Mutating an antibody Fv against a Thermoproteaceae nucleotidyltransferase domain

The target was a polymerase beta nucleotidyltransferase domain-containing protein from Thermoproteaceae.

Target sequence: MRLVYRIDVETALERIRPILSKRRLAVLFGSALYSQEVHDIDILIDGRDLEEALRLAAELELAIRAPADVVPLELAPPCLVAEALAKGVIITADPDYLDGAAYLAVGQCQDLLLKLREVGIIL

Starting Fv, numbered sequentially along each chain: VH: QVQLVQSGAEVKKPGASVKVSCKASGYTSIYYSMHWVRQAPGQGLEWMGETRGNVGWTTYNEKFKGKATMTRDTSTSTAYMELSSLRSEDTAVYYCTIMKLRKQYFDYWGQGTLVTVSS VL: DIVMTQTPLSLSVTPGQPASISCRSSQSLIDFYGNNDLEWYLQKPGQSPKLLIYKASNRYSGVPDRFSGSGSGTDFTLKISRVEAEDVGVYYCFQNFFFFPTFGQGTKLEIK

Modelled complex:
Amino acid sequence: MRLVYRIDVETALERIRPILSKRRLAVLFGSALYSQEVHDIDILIDGRDLEEALRLAAELELAIRAPADVVPLELAPPCLVAEALAKGVIITADPDYLDGAAYLAVGQCQDLLLKLREVGIIL
Amino acid sequence: QVQLVQSGAEVKKPGASVKVSCKASGYTSIYYSMHWVRQAPGQGLEWMGETRGNVGWTTYNEKFKGKATMTRDTSTSTAYMELSSLRSEDTAVYYCTIMKLRKQYFDYWGQGTLVTVSS
Amino acid sequence: DIVMTQTPLSLSVTPGQPASISCRSSQSLIDFYGNNDLEWYLQKPGQSPKLLIYKASNRYSGVPDRFSGSGSGTDFTLKISRVEAEDVGVYYCFQNFFFFPTFGQGTKLEIK
């Protein structure tokens, strides 16, 4: 059984925004978009540096007093990235970086979905 | 309670521009997204685009790229949509509507702004 | 782009009788969390649209329980168990899957 944390997302966002302010991209995604009771807070960031992501996760955890999961965009599945960019809370972004990331992720995700439909796995 | 109040009706000549405003009140978060929806006389609803997040990132329906420019001023909680090079087919009611944090649907709408383009 | 197709486009109903409106999407609307990103809106004459149903089947606060939404993936239905005079207007389905949401064409509901 995993611990469930009750998180006021607006308060959490204000505490983590200064930590993430220099990123080219930081997006809140995952179950925190829909529930105040979560196992962790999910953050998508620019790049591919997993060690940096783990350090950020630890720093975010201290700020919000709940577990955080930090996912580098370039290491994430394209449909997860597309969903996060489409539905997530944009904490900070370089707009040109965001445009490029969205274009690529949507294209890659749509290509995957088309192939799955062609073989009859999904509609 | 959340309210979206739009600027008043406009009558414009072809070739002109118009800027419609939408002021949000009763909601203090900067993370909302503002959406614009068009309805030509006797026609259905068309999603035009959105400006979202505190960074003002905008995504447009391809049909309206180059026609519409959407911006927002988070300090005044006001979103703007400018229509350029107006033509008679741009005559429509333009609505703003909001998606709030954790509310991924349009529960609050502006009253609509009629833009009439006539020679 | 995801195309949303509504049927019928026009519906005339005797008060007290049921009504059913179909909406079909050109691709699945099931997101990463298992939600169907499909909403129903009613625009009464001279008014702004009003939310009825979100995530295919959840009634928005204050919406009478004679309204129900169902369906999954690509096929969705809005049902009104007993149509009342106040239900007159145009009903739109709306997909909010990823980017570039789109409305259906609308279904005009009239009494009689």

All structures and outcomes were computed rather than measured, with each effect judged by comparing the interfaces a model predicted.

With heavy-chain Y31R, predicted affinity fell far below that of the starting design, which served as the reference. The CDR-H1 tyrosine had rested against target L13 and V89 and hydrogen-bonded to R17. Arginine still reached L13 and formed a salt bridge with target E10, but lost V89 and R17. The ion pair was apparently a poor exchange for a ring covering hydrophobic helix and strand residues.

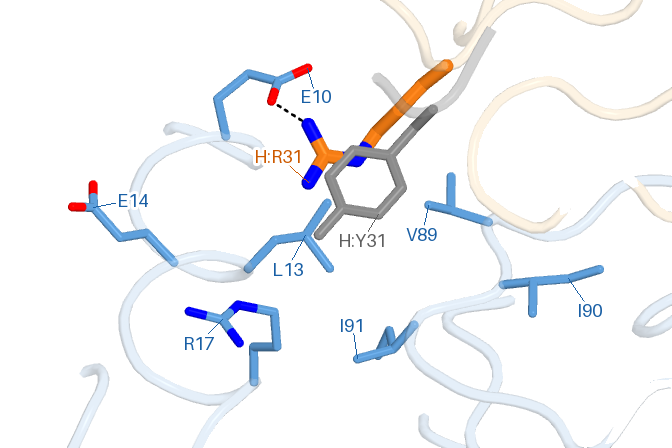
Heavy-chain Y31R near target E10, L13, R17 and V89, with the old side chain gray, the new one orange and the target residues blue. Here and below, any dashes link polar atoms that lie close in one sampled model; only those that persist from model to model count as bonds in the text.

Heavy-chain R102A scored about level with the reference and was not kept. This CDR-H3 arginine had hydrogen-bonded to the backbone of target I7 and A32 and touched V9, L33 and Q36, whereas alanine retained only L33. Those hydrogen bonds seem to have brought little net benefit, perhaps only repaying the cost of stripping water from a charged group.

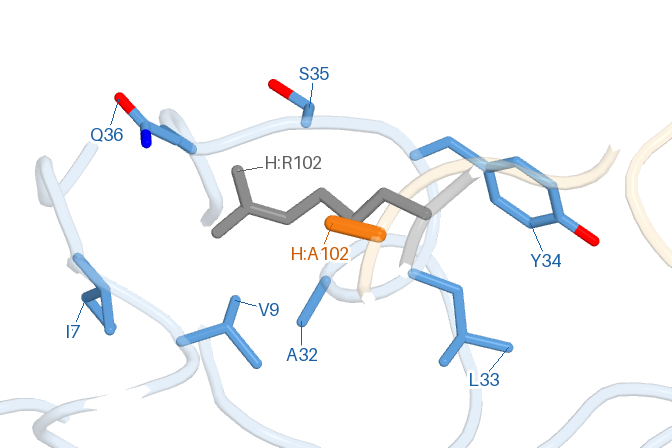
Heavy-chain R102A with target I7, V9, A32, L33 and Q36.

Heavy-chain R102L was predicted to improve binding and became the reference. Leucine lay against target V9 and L33, plausibly supplying more nonpolar surface than alanine without arginine's charge. Elsewhere, heavy-chain Y31 and N54 gained hydrogen bonds to target E14 and the I90 backbone, respectively, so the benefit may not have been purely local.

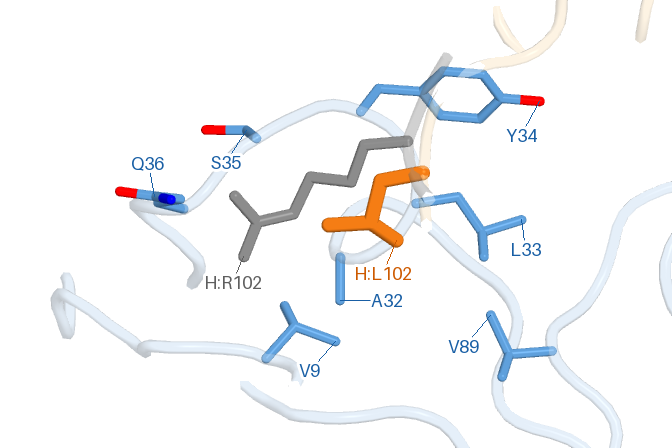
Heavy-chain R102L beside target V9 and L33.

Heavy-chain L102K was expected to be a weaker binder, and leucine stayed. Lysine kept target V9 and L33 and added S35, but found no acidic partner, while the bond from heavy-chain Y31 to target E14 disappeared. As with arginine, a positive charge seemed ill suited to this patch.

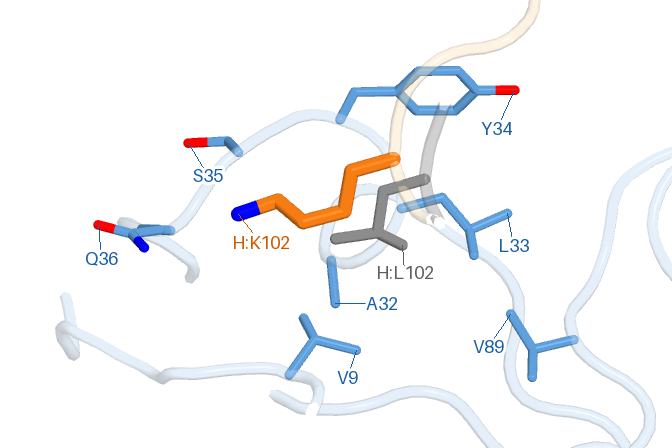
Heavy-chain L102K with target V9, L33 and S35.

Predicted affinity fell with heavy-chain Y31Q, which was dropped. Glutamine only grazed target E10, giving up the tyrosine's contacts with L13 and V89 and its hydrogen bonds to E14 and R17. Heavy-chain L101 and L102 also lost contacts with the same target helix, suggesting that the ring helped seat CDR-H3.

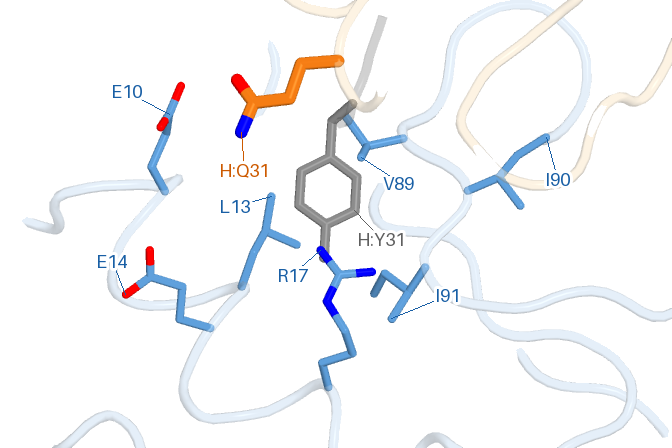
Heavy-chain Y31Q among target E10, L13, E14, R17 and V89.

Heavy-chain R52G was much less likely to bind, by the model, and was discarded. The CDR-H2 arginine had touched target I90 and hydrogen-bonded to the backbone of L85, A86 and G88, at the end of a helix where exposed carbonyls suit a guanidinium group. With glycine the model could not place the Fv reliably, which suggests that this arginine anchored the complex.

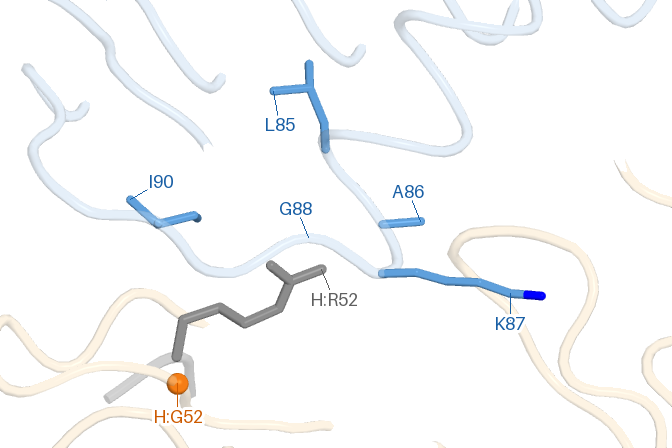
Heavy-chain R52G with target L85, A86, G88 and I90.

Heavy-chain L102P left predicted affinity essentially unchanged, so the reference stood. Proline traded target V9 and L33 for Y34 and S35. Leucine's exact contacts were evidently replaceable, and the position seemed to prefer an uncharged residue with more nonpolar surface than alanine.

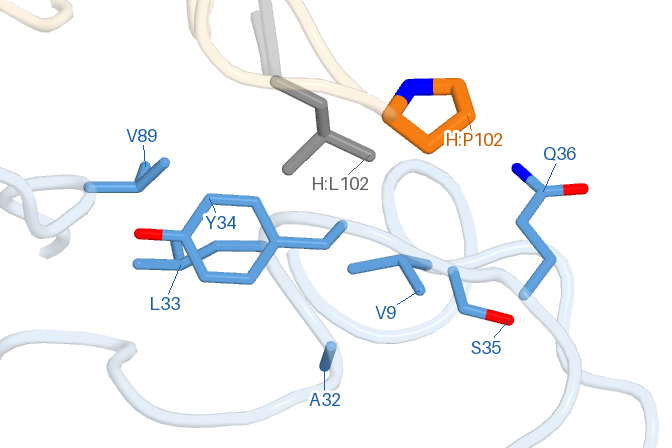
Heavy-chain L102P near target V9, L33, Y34 and S35.

Heavy-chain Y31K+R52H with light-chain F99Y scored far below the reference and was set aside. The variant replaced the tyrosine on target L13 and V89, the backbone-binding arginine, and a CDR-L3 phenylalanine nestled among target L85, A86, A102 and V106. No dependable binding geometry emerged. Both heavy-chain positions had already proved sensitive, so the effect of the added light-chain hydroxyl could not be judged.

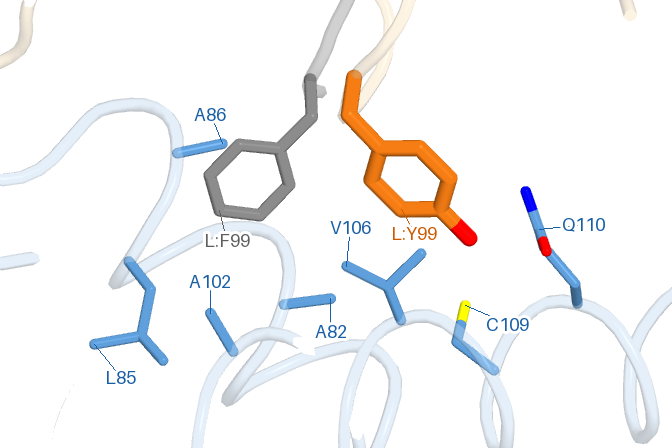
Light-chain F99Y with target L85, A86, A102 and V106.

Heavy-chain W57F was predicted to impair binding and was not retained. The CDR-H2 tryptophan had contacted target I90, L98 and A102 and hydrogen-bonded to D99. Phenylalanine still touched I90, L98 and D99, but it has no ring NH to donate and no longer reached A102. Both the size and the donor of the indole probably mattered.

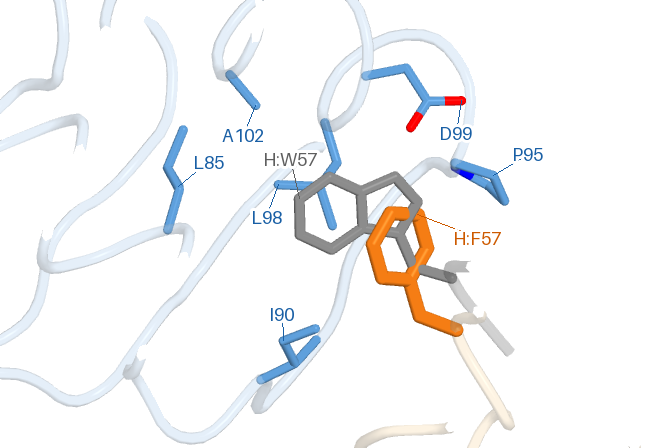
Heavy-chain W57F beside target I90, L98, D99 and A102.

Heavy-chain Y31E scored below the reference and was dropped. Glutamate formed a salt bridge with target R17 but abandoned L13, V89 and E14, and heavy-chain L101 lost target L13 as well. Neither charge had compensated for the tyrosine, again pointing to the ring's hydrophobic contacts.

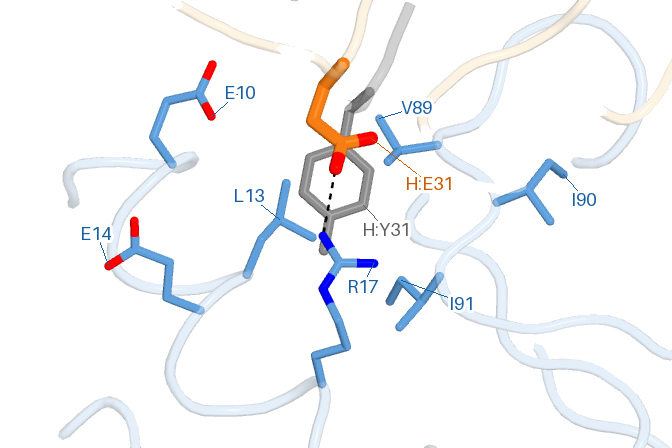
Heavy-chain Y31E with target L13, E14, R17 and V89.

Predicted affinity rose with light-chain F32Y, making it the new reference. The CDR-L1 phenylalanine had touched target C79 and E83, with its backbone hydrogen-bonded to E83. Tyrosine lay against L80 and E83 instead, and light-chain D31 also came to touch target E83. No hydrogen bond from the new hydroxyl appeared, so the contacts did not readily explain the gain.

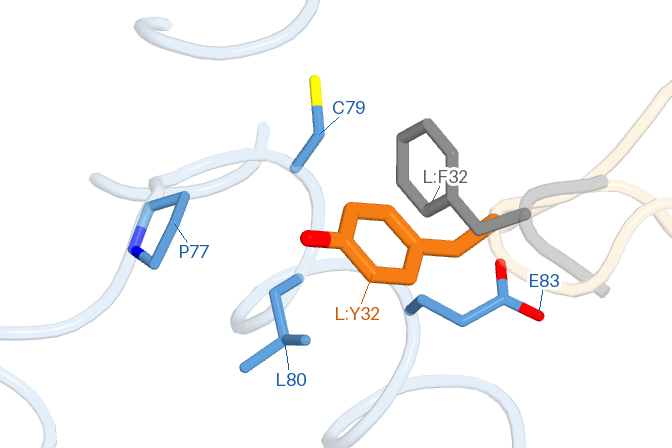
Light-chain F32Y near target C79, L80 and E83.

Heavy-chain I30K+K103H with light-chain F98L was expected to be a stronger binder, and all three mutations were carried forward. Heavy-chain K30 put a like charge near target R17, which isoleucine had only brushed, and position 103 had no stable target contact before or after. In CDR-L3, leucine kept the phenylalanine's contacts with target A82 and E83 but lost C109. Heavy-chain Y31 gained packing against target E10 and E14, while heavy-chain L102 exchanged its V9 and L33 packing for a main-chain hydrogen bond with target L33. These shifts offered no clear explanation, and no single mutation could be credited.

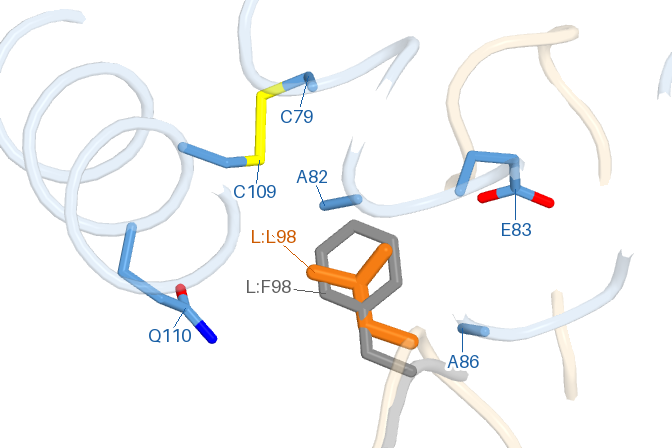
Light-chain F98L with target A82, E83 and C109.

Light-chain Y33I made no appreciable difference to predicted binding and was not adopted. The side chain's contact moved from target E83 to Y34. Light-chain D31 gained a salt bridge with target K87 as light-chain N96 lost its backbone hydrogen bond to that lysine, so CDR-L1 seemed able to accommodate the change through offsetting contacts.

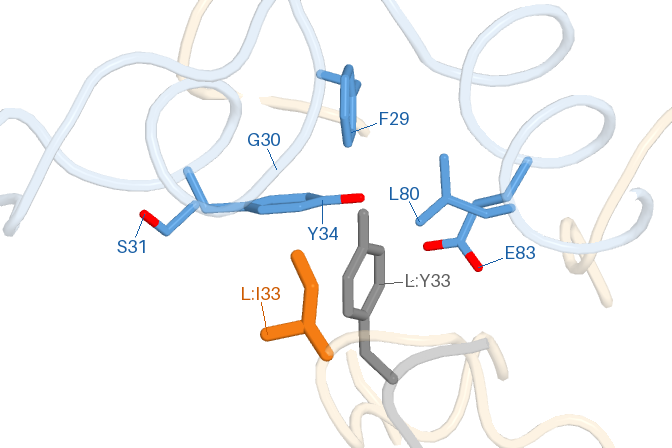
Light-chain Y33I with target Y34 and E83.

With heavy-chain K30R+N54W and light-chain F99D, predicted affinity fell sharply, and the reference stood. Heavy-chain R30 formed a salt bridge with target E14 but remained near R17. Heavy-chain W54 leaned on target R17 in place of asparagine's bond to the I90 backbone, and heavy-chain W57 shifted from target D99 and A102 toward T92 and A93. The light-chain aspartate held none of the phenylalanine's hydrophobic contacts. A carboxylate is a poor match for that pocket, though the disturbed CDR-H2 could equally have been responsible.

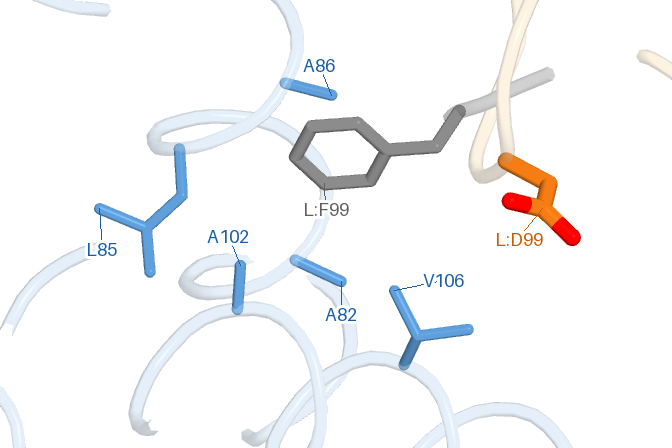
Light-chain F99D near target L85, A86, A102 and V106.

Light-chain Q27Y+D31R+Y33I was less likely to bind, by the model, and was discarded. Y27 touched target R117 instead of hydrogen-bonding to Q110. Light-chain R31 turned a like-charge approach to target E83 into a salt bridge and hydrogen-bonded to Y34, while light-chain I33 contacted target E83 and light-chain Y32 lost it. Since Y33I alone had been neutral, the other mutations or the combination probably carried the cost, which the seemingly favorable contacts did not explain.

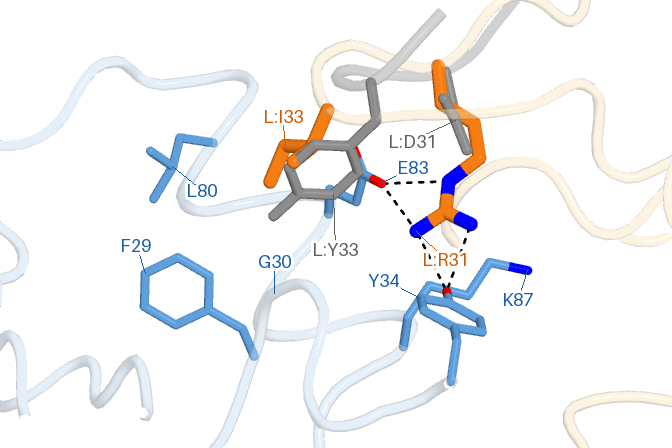
Light-chain D31R+Y33I with target Y34, E83 and K87.

Heavy-chain V55I+W57F+Q104N also scored below the reference and was not kept. Isoleucine added target A93 to valine's I90 contact, and asparagine touched target Y34 just as glutamine had. Phenylalanine again lost the target D99 hydrogen bond and the A102 contact. Because W57F had impaired predicted binding on its own, it was the likeliest cause.

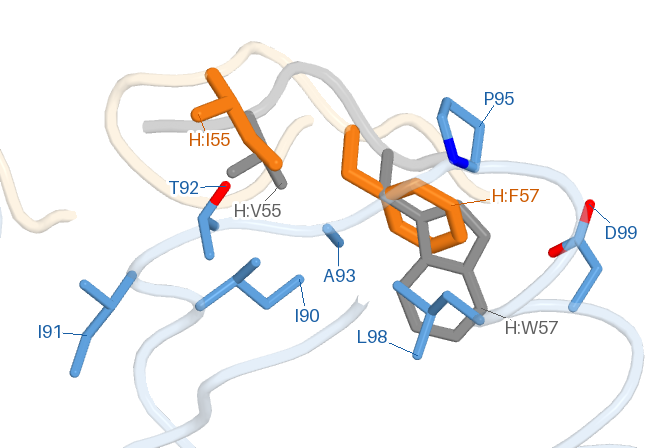
Heavy-chain V55I+W57F beside target I90, A93, L98 and D99.

The best design carried heavy-chain I30K+R102L+K103H and light-chain F32Y+F98L. It scored far above the starting Fv, with a confidently predicted interface.

Its sequences were: VH: QVQLVQSGAEVKKPGASVKVSCKASGYTSKYYSMHWVRQAPGQGLEWMGETRGNVGWTTYNEKFKGKATMTRDTSTSTAYMELSSLRSEDTAVYYCTIMKLLHQYFDYWGQGTLVTVSS VL: DIVMTQTPLSLSVTPGQPASISCRSSQSLIDYYGNNDLEWYLQKPGQSPKLLIYKASNRYSGVPDRFSGSGSGTDFTLKISRVEAEDVGVYYCFQNFLFFPTFGQGTKLEIK

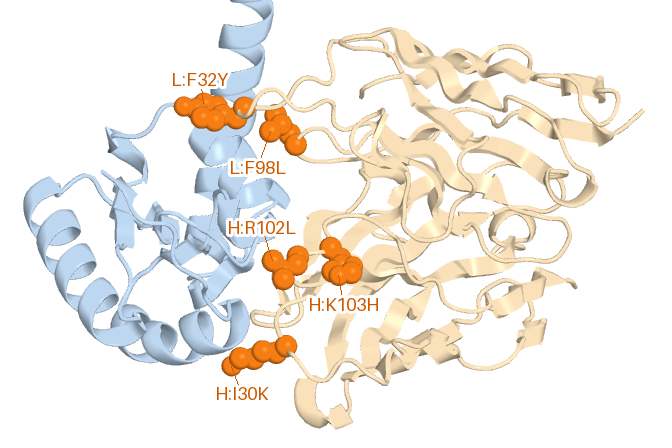
The whole final complex, with the target pale blue, the Fv pale orange and the side chains that differ from the start shown as orange spheres.

Against this target, the predictions favored three heavy-chain anchors: a tyrosine at 31 over target L13 and V89, an arginine at 52 bonding to the backbone of target L85, A86 and G88, and a tryptophan at 57 spanning target L98, D99 and A102. At heavy-chain 102, near target L33 and Y34, they preferred leucine or proline to a basic residue or alanine. On the light chain, they favored tyrosine over phenylalanine at 32, beside target L80 and E83, and tolerated isoleucine at 33. Light-chain F99, in the hydrophobic pocket between target L85 and V106, looked worth keeping, although it was only changed alongside other mutations. The main things to avoid, by the model, were shrinking an anchor and trading an aromatic ring for a charged or polar side chain, even when that created a salt bridge.